User: The target is a putative phage-associated repressor from Mammaliicoccus, possibly just one domain of it.

Target sequence: MVSENKLSEQISLLRTKNGWTQQKLADELQVSKQSISYWETGRKAPKMKKIEEMAKLFNVSVSYILDGKSNSTYNSTAETIAAHLDGELTEDELQKVLEYVDFIKHQSK

Starting minibinder: PSPAERRPRKEFIINRILPLIDEVRRDWPAIFDRARREGDRARKREARETVDFLAYADERLRAYIAQ

A model of the two together, with the target as the first chain:
Amino acid sequence: MVSENKLSEQISLLRTKNGWTQQKLADELQVSKQSISYWETGRKAPKMKKIEEMAKLFNVSVSYILDGKSNSTYNSTAETIAAHLDGELTEDELQKVLEYVDFIKHQSK
Amino acid sequence: PSPAERRPRKEFIINRILPLIDEVRRDWPAIFDRARREGDRARKREARETVDFLAYADERLRAYIAQ
């Protein structure tokens, strides 16, 4: 991990880009303003439910909030596959994407 | 990479990957609803993360073939 929490940086960035005060974000998420302050300074992390709510509020993916990447952060496999999507997609990487989607298909049944 | 190098990659995306993503995304609301009804918090979290991944993959792959 870096010395500062990327999640805390992303929350502050997205709130500020949306033109909201910490109080406004707190009202939207039904938490205290101090909770927002703790999240943005890295003193506490929000629960996944609140991260999902912020993703909806800011119209971004959960992975973007978590680490500033445009890829998914489900688990280490999903993170690896999502990282391939951010770069130049080679034939080998595309095959891995296909295999992962196929895995999802069979797991979801 | 040149346009010639990207063409087989684009074809693979168009003919294999995107149709599979579309198929999985079509079924996903029912799978999410089942996890919700059964109170399975881990399965519900997995379902949401899967929806986010598939939406992202669809977006990035379509951007690649548009190059």

How does the minibinder sit?

Reply: Every structure and change in binding described here comes from prediction, not measurement. The binder lays two helices against the target's C-terminal region. On helix 1, F12, I13, I17, L20, I21 and V24 follow a largely hydrophobic stripe running from target L94 to K105, while binder R9 and E23 form salt bridges at either end. On helix 2, F53 nestles among target Y74, I81, A82, L85, Y100 and I104, and binder Y56, R60 and L61 gather around target L85.

User: What does the mutation E49→D do on the binder's helix 2?

Reply: Predicted binding is stronger, and this candidate becomes the running best. Glutamate rested against target Y74, whereas the shorter aspartate only grazes S72, T73 and Y74. Elsewhere, binder D27 gains a hydrogen bond to target S108 and binder V24 reaches target I104. The benefit may come from how the whole binder settles.

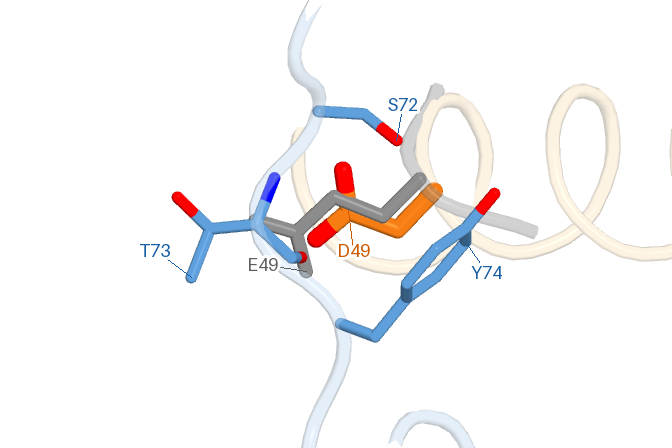
E49→D beside target S72, T73 and Y74, with the old side chain gray, the new one orange and the target's residues blue. Dashes in these pictures mark polar contacts in a single prediction; only those that persist from model to model count as bonds in the text.

User: With D49 in place, what about I17→M on helix 1?

Reply: It weakens predicted binding. Methionine touches the same target L94, V97 and L98, but binder F12 loses target Q95 and binder R16 loses target L98. The stiffer, branched isoleucine may hold this stretch together better.

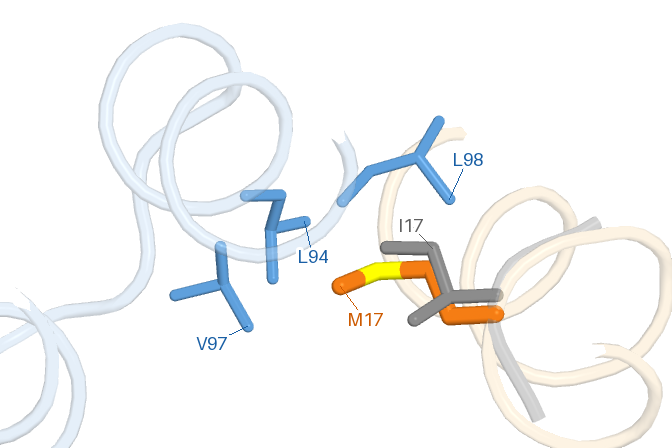
I17→M with target L94, V97 and L98.

User: And R48→K on helix 2?

Reply: Predicted binding is weaker. Arginine lay against target L66 and formed a salt bridge with D67, while lysine makes no lasting contact. The charge is unchanged, so arginine's reach and broad tip probably matter.

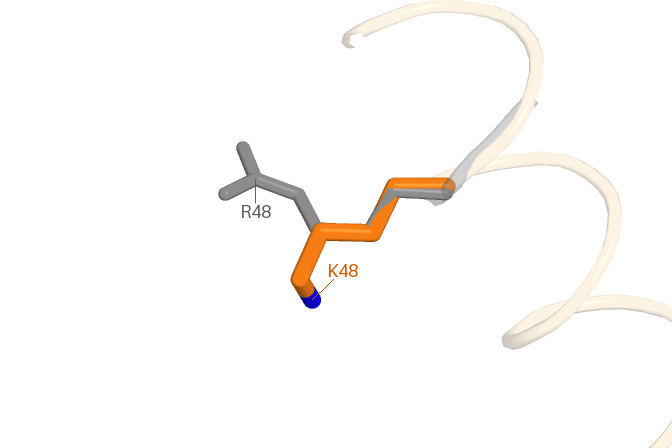
R48→K, with no target residue near enough to be drawn.

User: How does A57→W fare on the same helix?

Reply: Predicted binding is much weaker. Alanine sat against target L85. Tryptophan reaches I81, L89 and V97 instead, but binder I17 loses target V97 and binder R9 loses its salt bridge to target E91. The large ring seems to crowd out existing interactions.

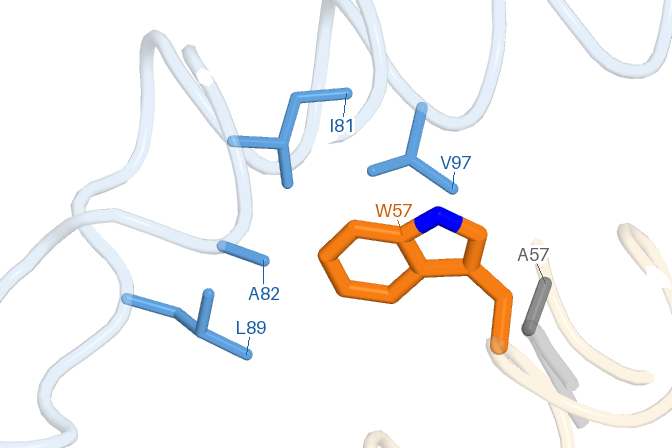
A57→W among target I81, A82, L89 and V97.

User: What happens with D27→S on helix 1?

Reply: This candidate has weaker predicted binding. Aspartate hydrogen-bonded to target S108, which serine hardly reaches. The binder also shifts, and its P29, F32 and D33 lose contacts with target M48, so the cost may extend beyond the missing bond.

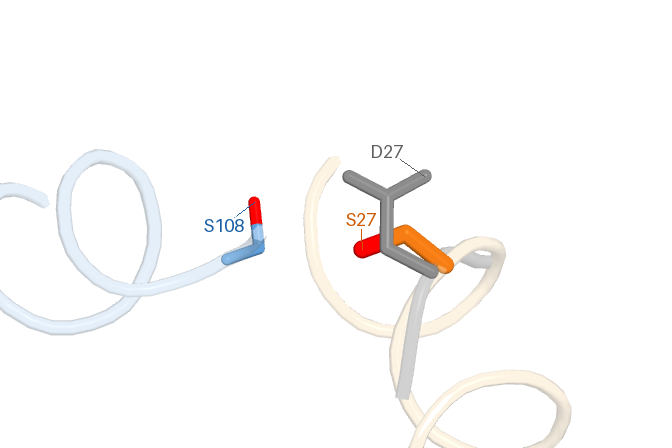
D27→S next to target S108.

User: What about R60→D on helix 2?

Reply: Predicted binding is far weaker, and no reliable placement emerges. Arginine's long chain lay on target L85. Aspartate offers little such surface and would bring negative charge near target D86, either of which could hurt.

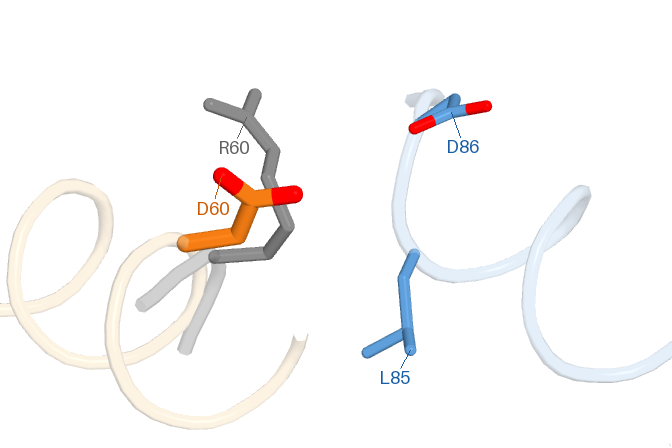
R60→D laid onto the earlier pose, near target L85 and D86.

User: And P8→Y, early in helix 1?

Reply: It makes predicted binding weaker. Proline just brushed target E91, and tyrosine leans on it more fully. Farther along, though, binder V24 and D27 lose target I104 and S108. The local contacts don't explain the decline.

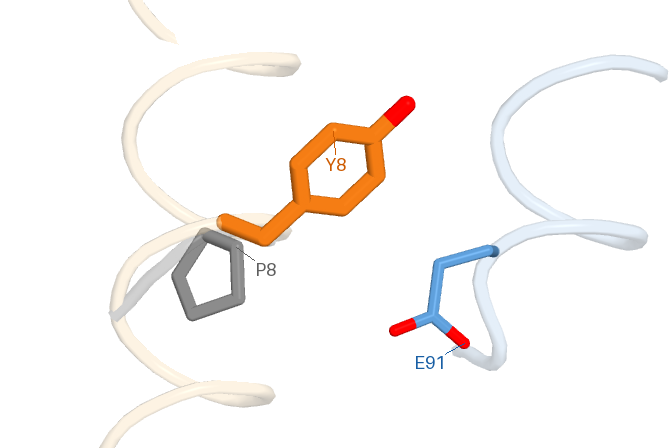
P8→Y beside target E91.

User: How does I13→R do on that helix?

Reply: Predicted binding becomes much weaker, with no dependable pose. Isoleucine covered target L94. Arginine would put a charge against the hydrophobic stripe, where shedding its water is probably costly.

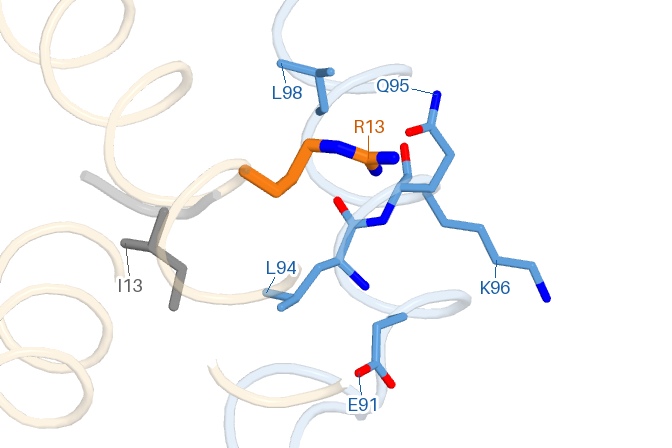
I13→R laid onto the earlier pose, near target E91, L94, Q95 and L98.

User: What does L54→Y do on helix 2?

Reply: It leaves predicted binding far weaker and the binder's position uncertain. Leucine fitted against target V101 and I104, where a rigid ring with a polar tip may be hard to accommodate.

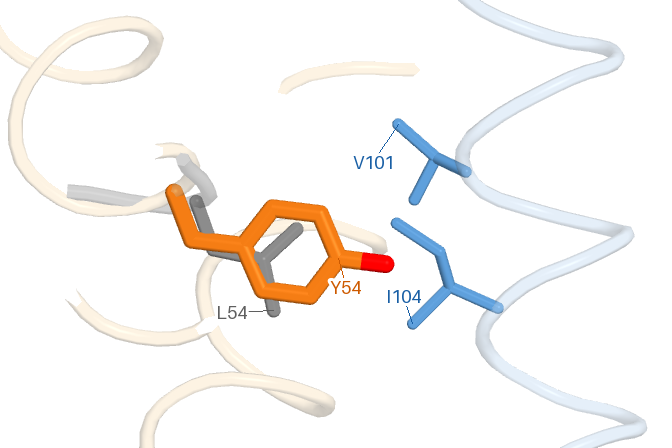
L54→Y laid onto the earlier pose, by target V101 and I104.

User: And F32→M on helix 1?

Reply: Here predicted binding is weaker. Phenylalanine rested on target M48, but methionine finds no stable partner. A broad, flat ring appears to cover that residue better than a flexible chain does.

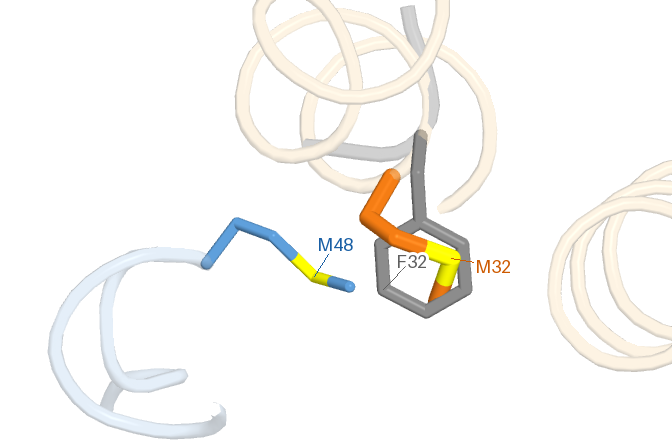
F32→M with target M48.

User: Back on helix 2, what about L54→E?

Reply: Predicted binding is much weaker, again without a trustworthy pose. Glutamate would place a charge where leucine met target V101 and I104. Together with the tyrosine result, this suggests the site needs a nonpolar side chain of moderate size.

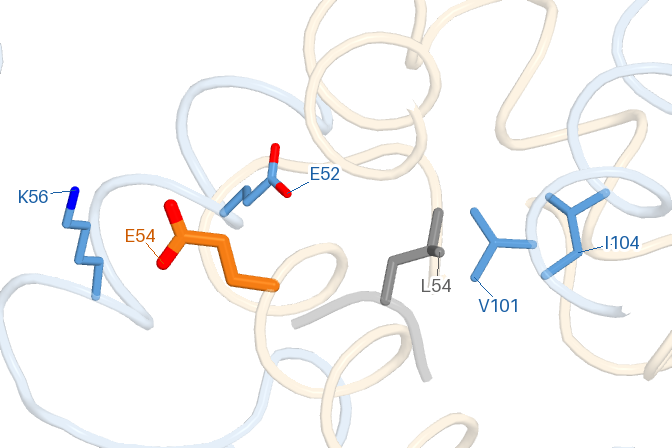
L54→E laid onto the earlier pose, near target E52, K56, V101 and I104.

User: What about its neighbor, with F53→Y?

Reply: The mutation weakens predicted binding. Phenylalanine touched target Y74, I81, L85, Y100 and I104. Tyrosine keeps L85 and Y100 and adds A82, but loses the rest. Its hydroxyl probably keeps the ring from seating the same way in this hydrophobic pocket.

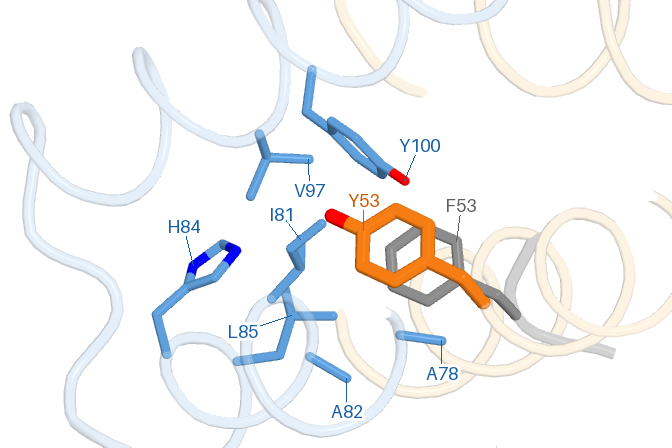
F53→Y among target I81, A82, L85 and Y100.

User: How does E23→W fare on helix 1?

Reply: Much weaker binding is predicted. Glutamate formed a salt bridge with target K105, whereas tryptophan can only lie against it. Binder F32 and D33 also lose contacts with target M48, and binder R9 loses its bridge to target E91. The charge pair may help keep the helix aligned.

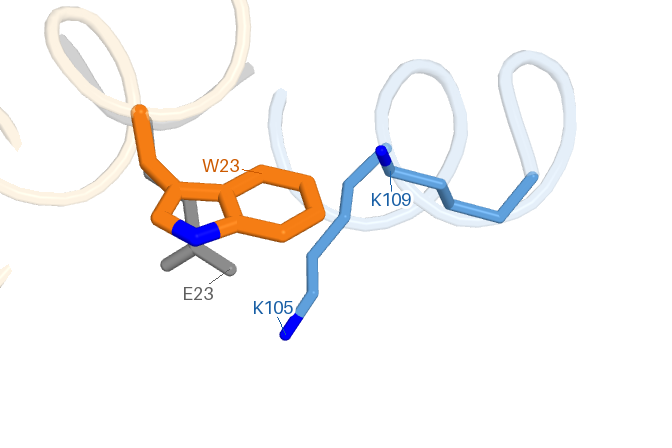
E23→W near target K105 and K109.

User: And D33→H, farther along that helix?

Reply: Predicted binding turns weaker. Aspartate lay against target K47 and M48 and hydrogen-bonded to the M48 backbone, while histidine holds no consistent contact. A small, negative hydrogen-bond acceptor likely suits this lysine-bearing spot better.

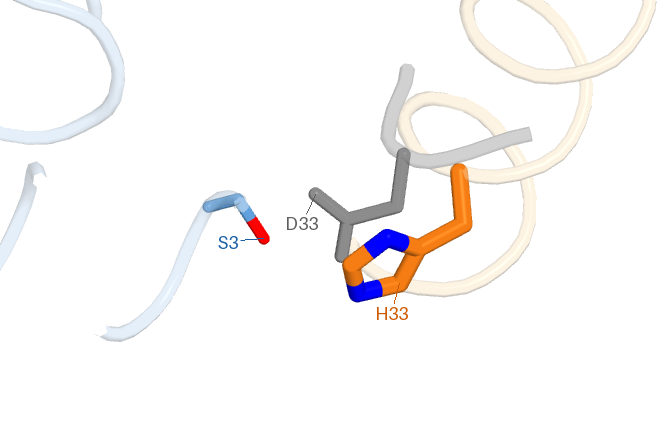
D33→H with target S3.

User: What does W28→H do, also on helix 1?

Reply: It gives weaker predicted binding. Tryptophan spanned target I104, Q107 and S108. Histidine keeps none of these steadily, and the binder shifts. The smaller, more polar ring seems unable to cover the end of the target's helix.

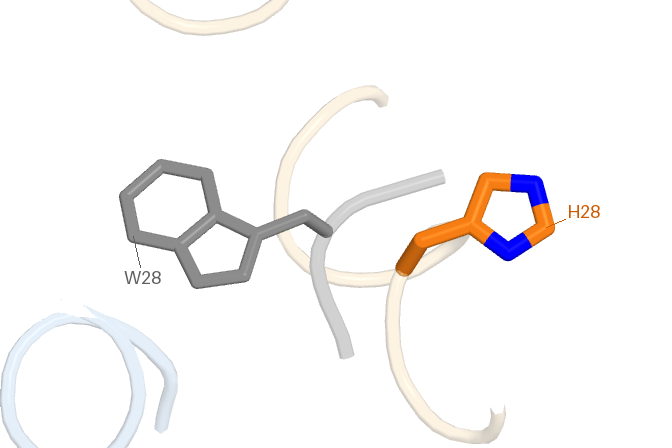
W28→H, with no target residue near enough to be drawn.

User: What about L20→F, in the middle of helix 1?

Reply: Predicted binding is far weaker, and the binder finds no convincing position. Leucine sat against target V101 and D102. Phenylalanine is also hydrophobic, so its bulk and shape are the likely problem.

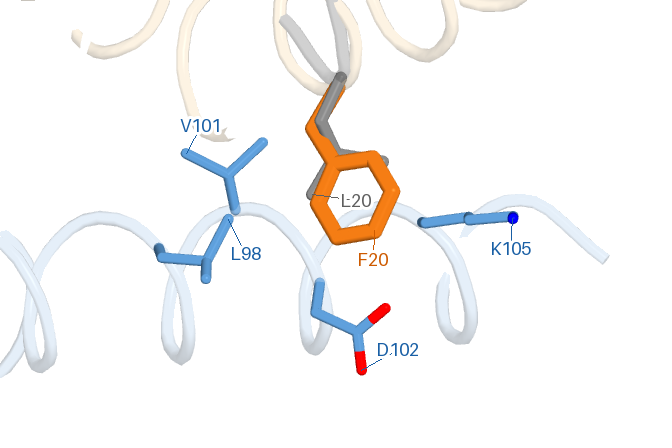
L20→F laid onto the earlier pose, near target L98, V101, D102 and K105.

User: And P29→S on the same helix?

Reply: Predicted binding is much stronger, making this candidate the running best. Proline touched target M48 and K49. Serine keeps M48 and adds a hydrogen bond to target E52, which proline cannot donate. Binder W28 also gains a hydrogen bond to the backbone of target I104, and binder V24 meets target V101. The new bonds and a less constrained backbone may both help. Binder D27 no longer touches target S108, so that contact appears dispensable.

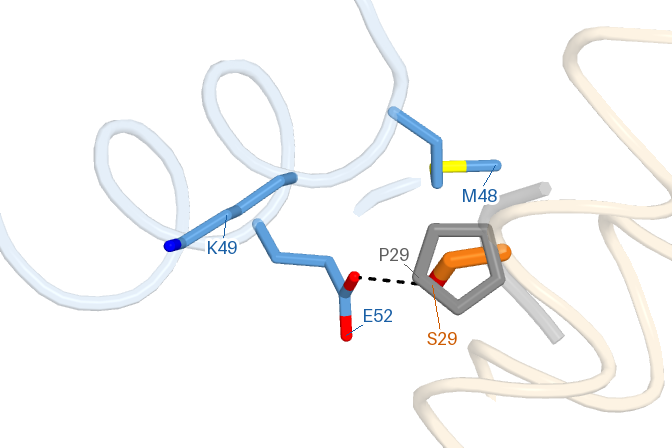
P29→S with target M48, K49 and E52.

User: With D49 and S29 in place, how does Y56→W do on helix 2?

Reply: It makes predicted binding much weaker. Tyrosine rested on target A82 and D86 and hydrogen-bonded to D86. Tryptophan touches A82 and L85 but loses that bond. The binder shifts, and its R25 and S29 both let go of target E52, suggesting that the tyrosine helps set the overall position.

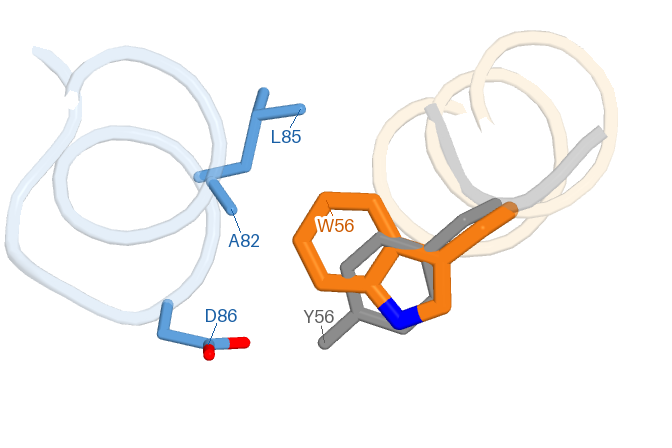
Y56→W with target A82, L85 and D86.

User: And L61→E on that helix?

Reply: Predicted binding is far weaker, with no credible pose. Leucine lay on target L85, and glutamate would probably bury an unpaired charge among hydrophobic residues.

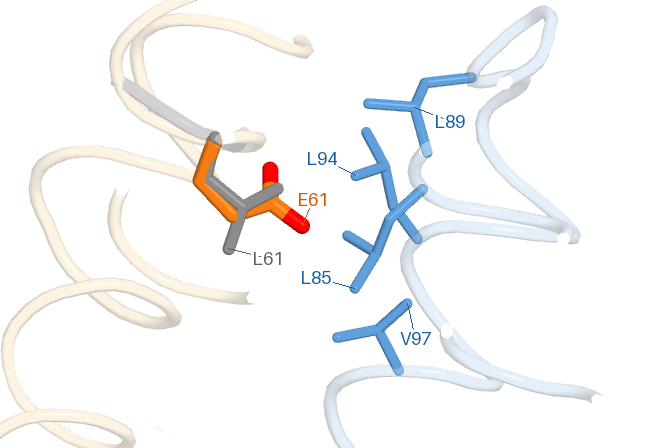
L61→E laid onto the earlier pose, near target L85, L89, L94 and V97.

User: Which design is best overall?

Reply: The one carrying P29→S/E49→D. Its predicted binding is much stronger than the starting design's, and its interface is modelled with confidence.

Final sequence: PSPAERRPRKEFIINRILPLIDEVRRDWSAIFDRARREGDRARKREARDTVDFLAYADERLRAYIAQ

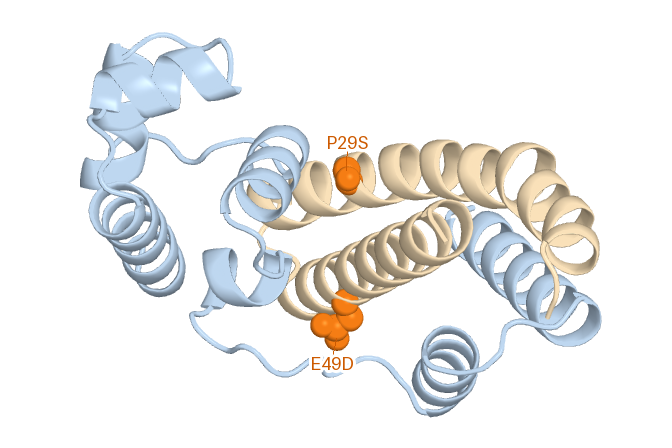
The whole final complex, with the target pale blue, the binder pale orange and the side chains changed by P29→S/E49→D as orange spheres.

User: So what does this target want from a binder?

Reply: The predictions favor closely fitted hydrophobic side chains over target L85 and the stripe from L94 to I104. On the binder, that means isoleucine at 13 and 17, leucine at 20, 54 and 61, phenylalanine at 53 and a small alanine at 57. Binder W28 covers the end of the target's helix, F32 covers target M48, and the long chain of R60 lies on target L85.

Around that core, they favor specific polar partners: binder E23 for target K105, R48 for D67, Y56 for D86, D33 for the M48 backbone and S29 for E52. The short D49 is also preferred, and it hydrogen-bonds to target T73 in the final design.

They disfavor charges in the hydrophobic core, bulkier rings at snug positions such as 20, 54 and 57, and swaps that give up those polar partners, even when the new side chain looks similar or touches more of the target.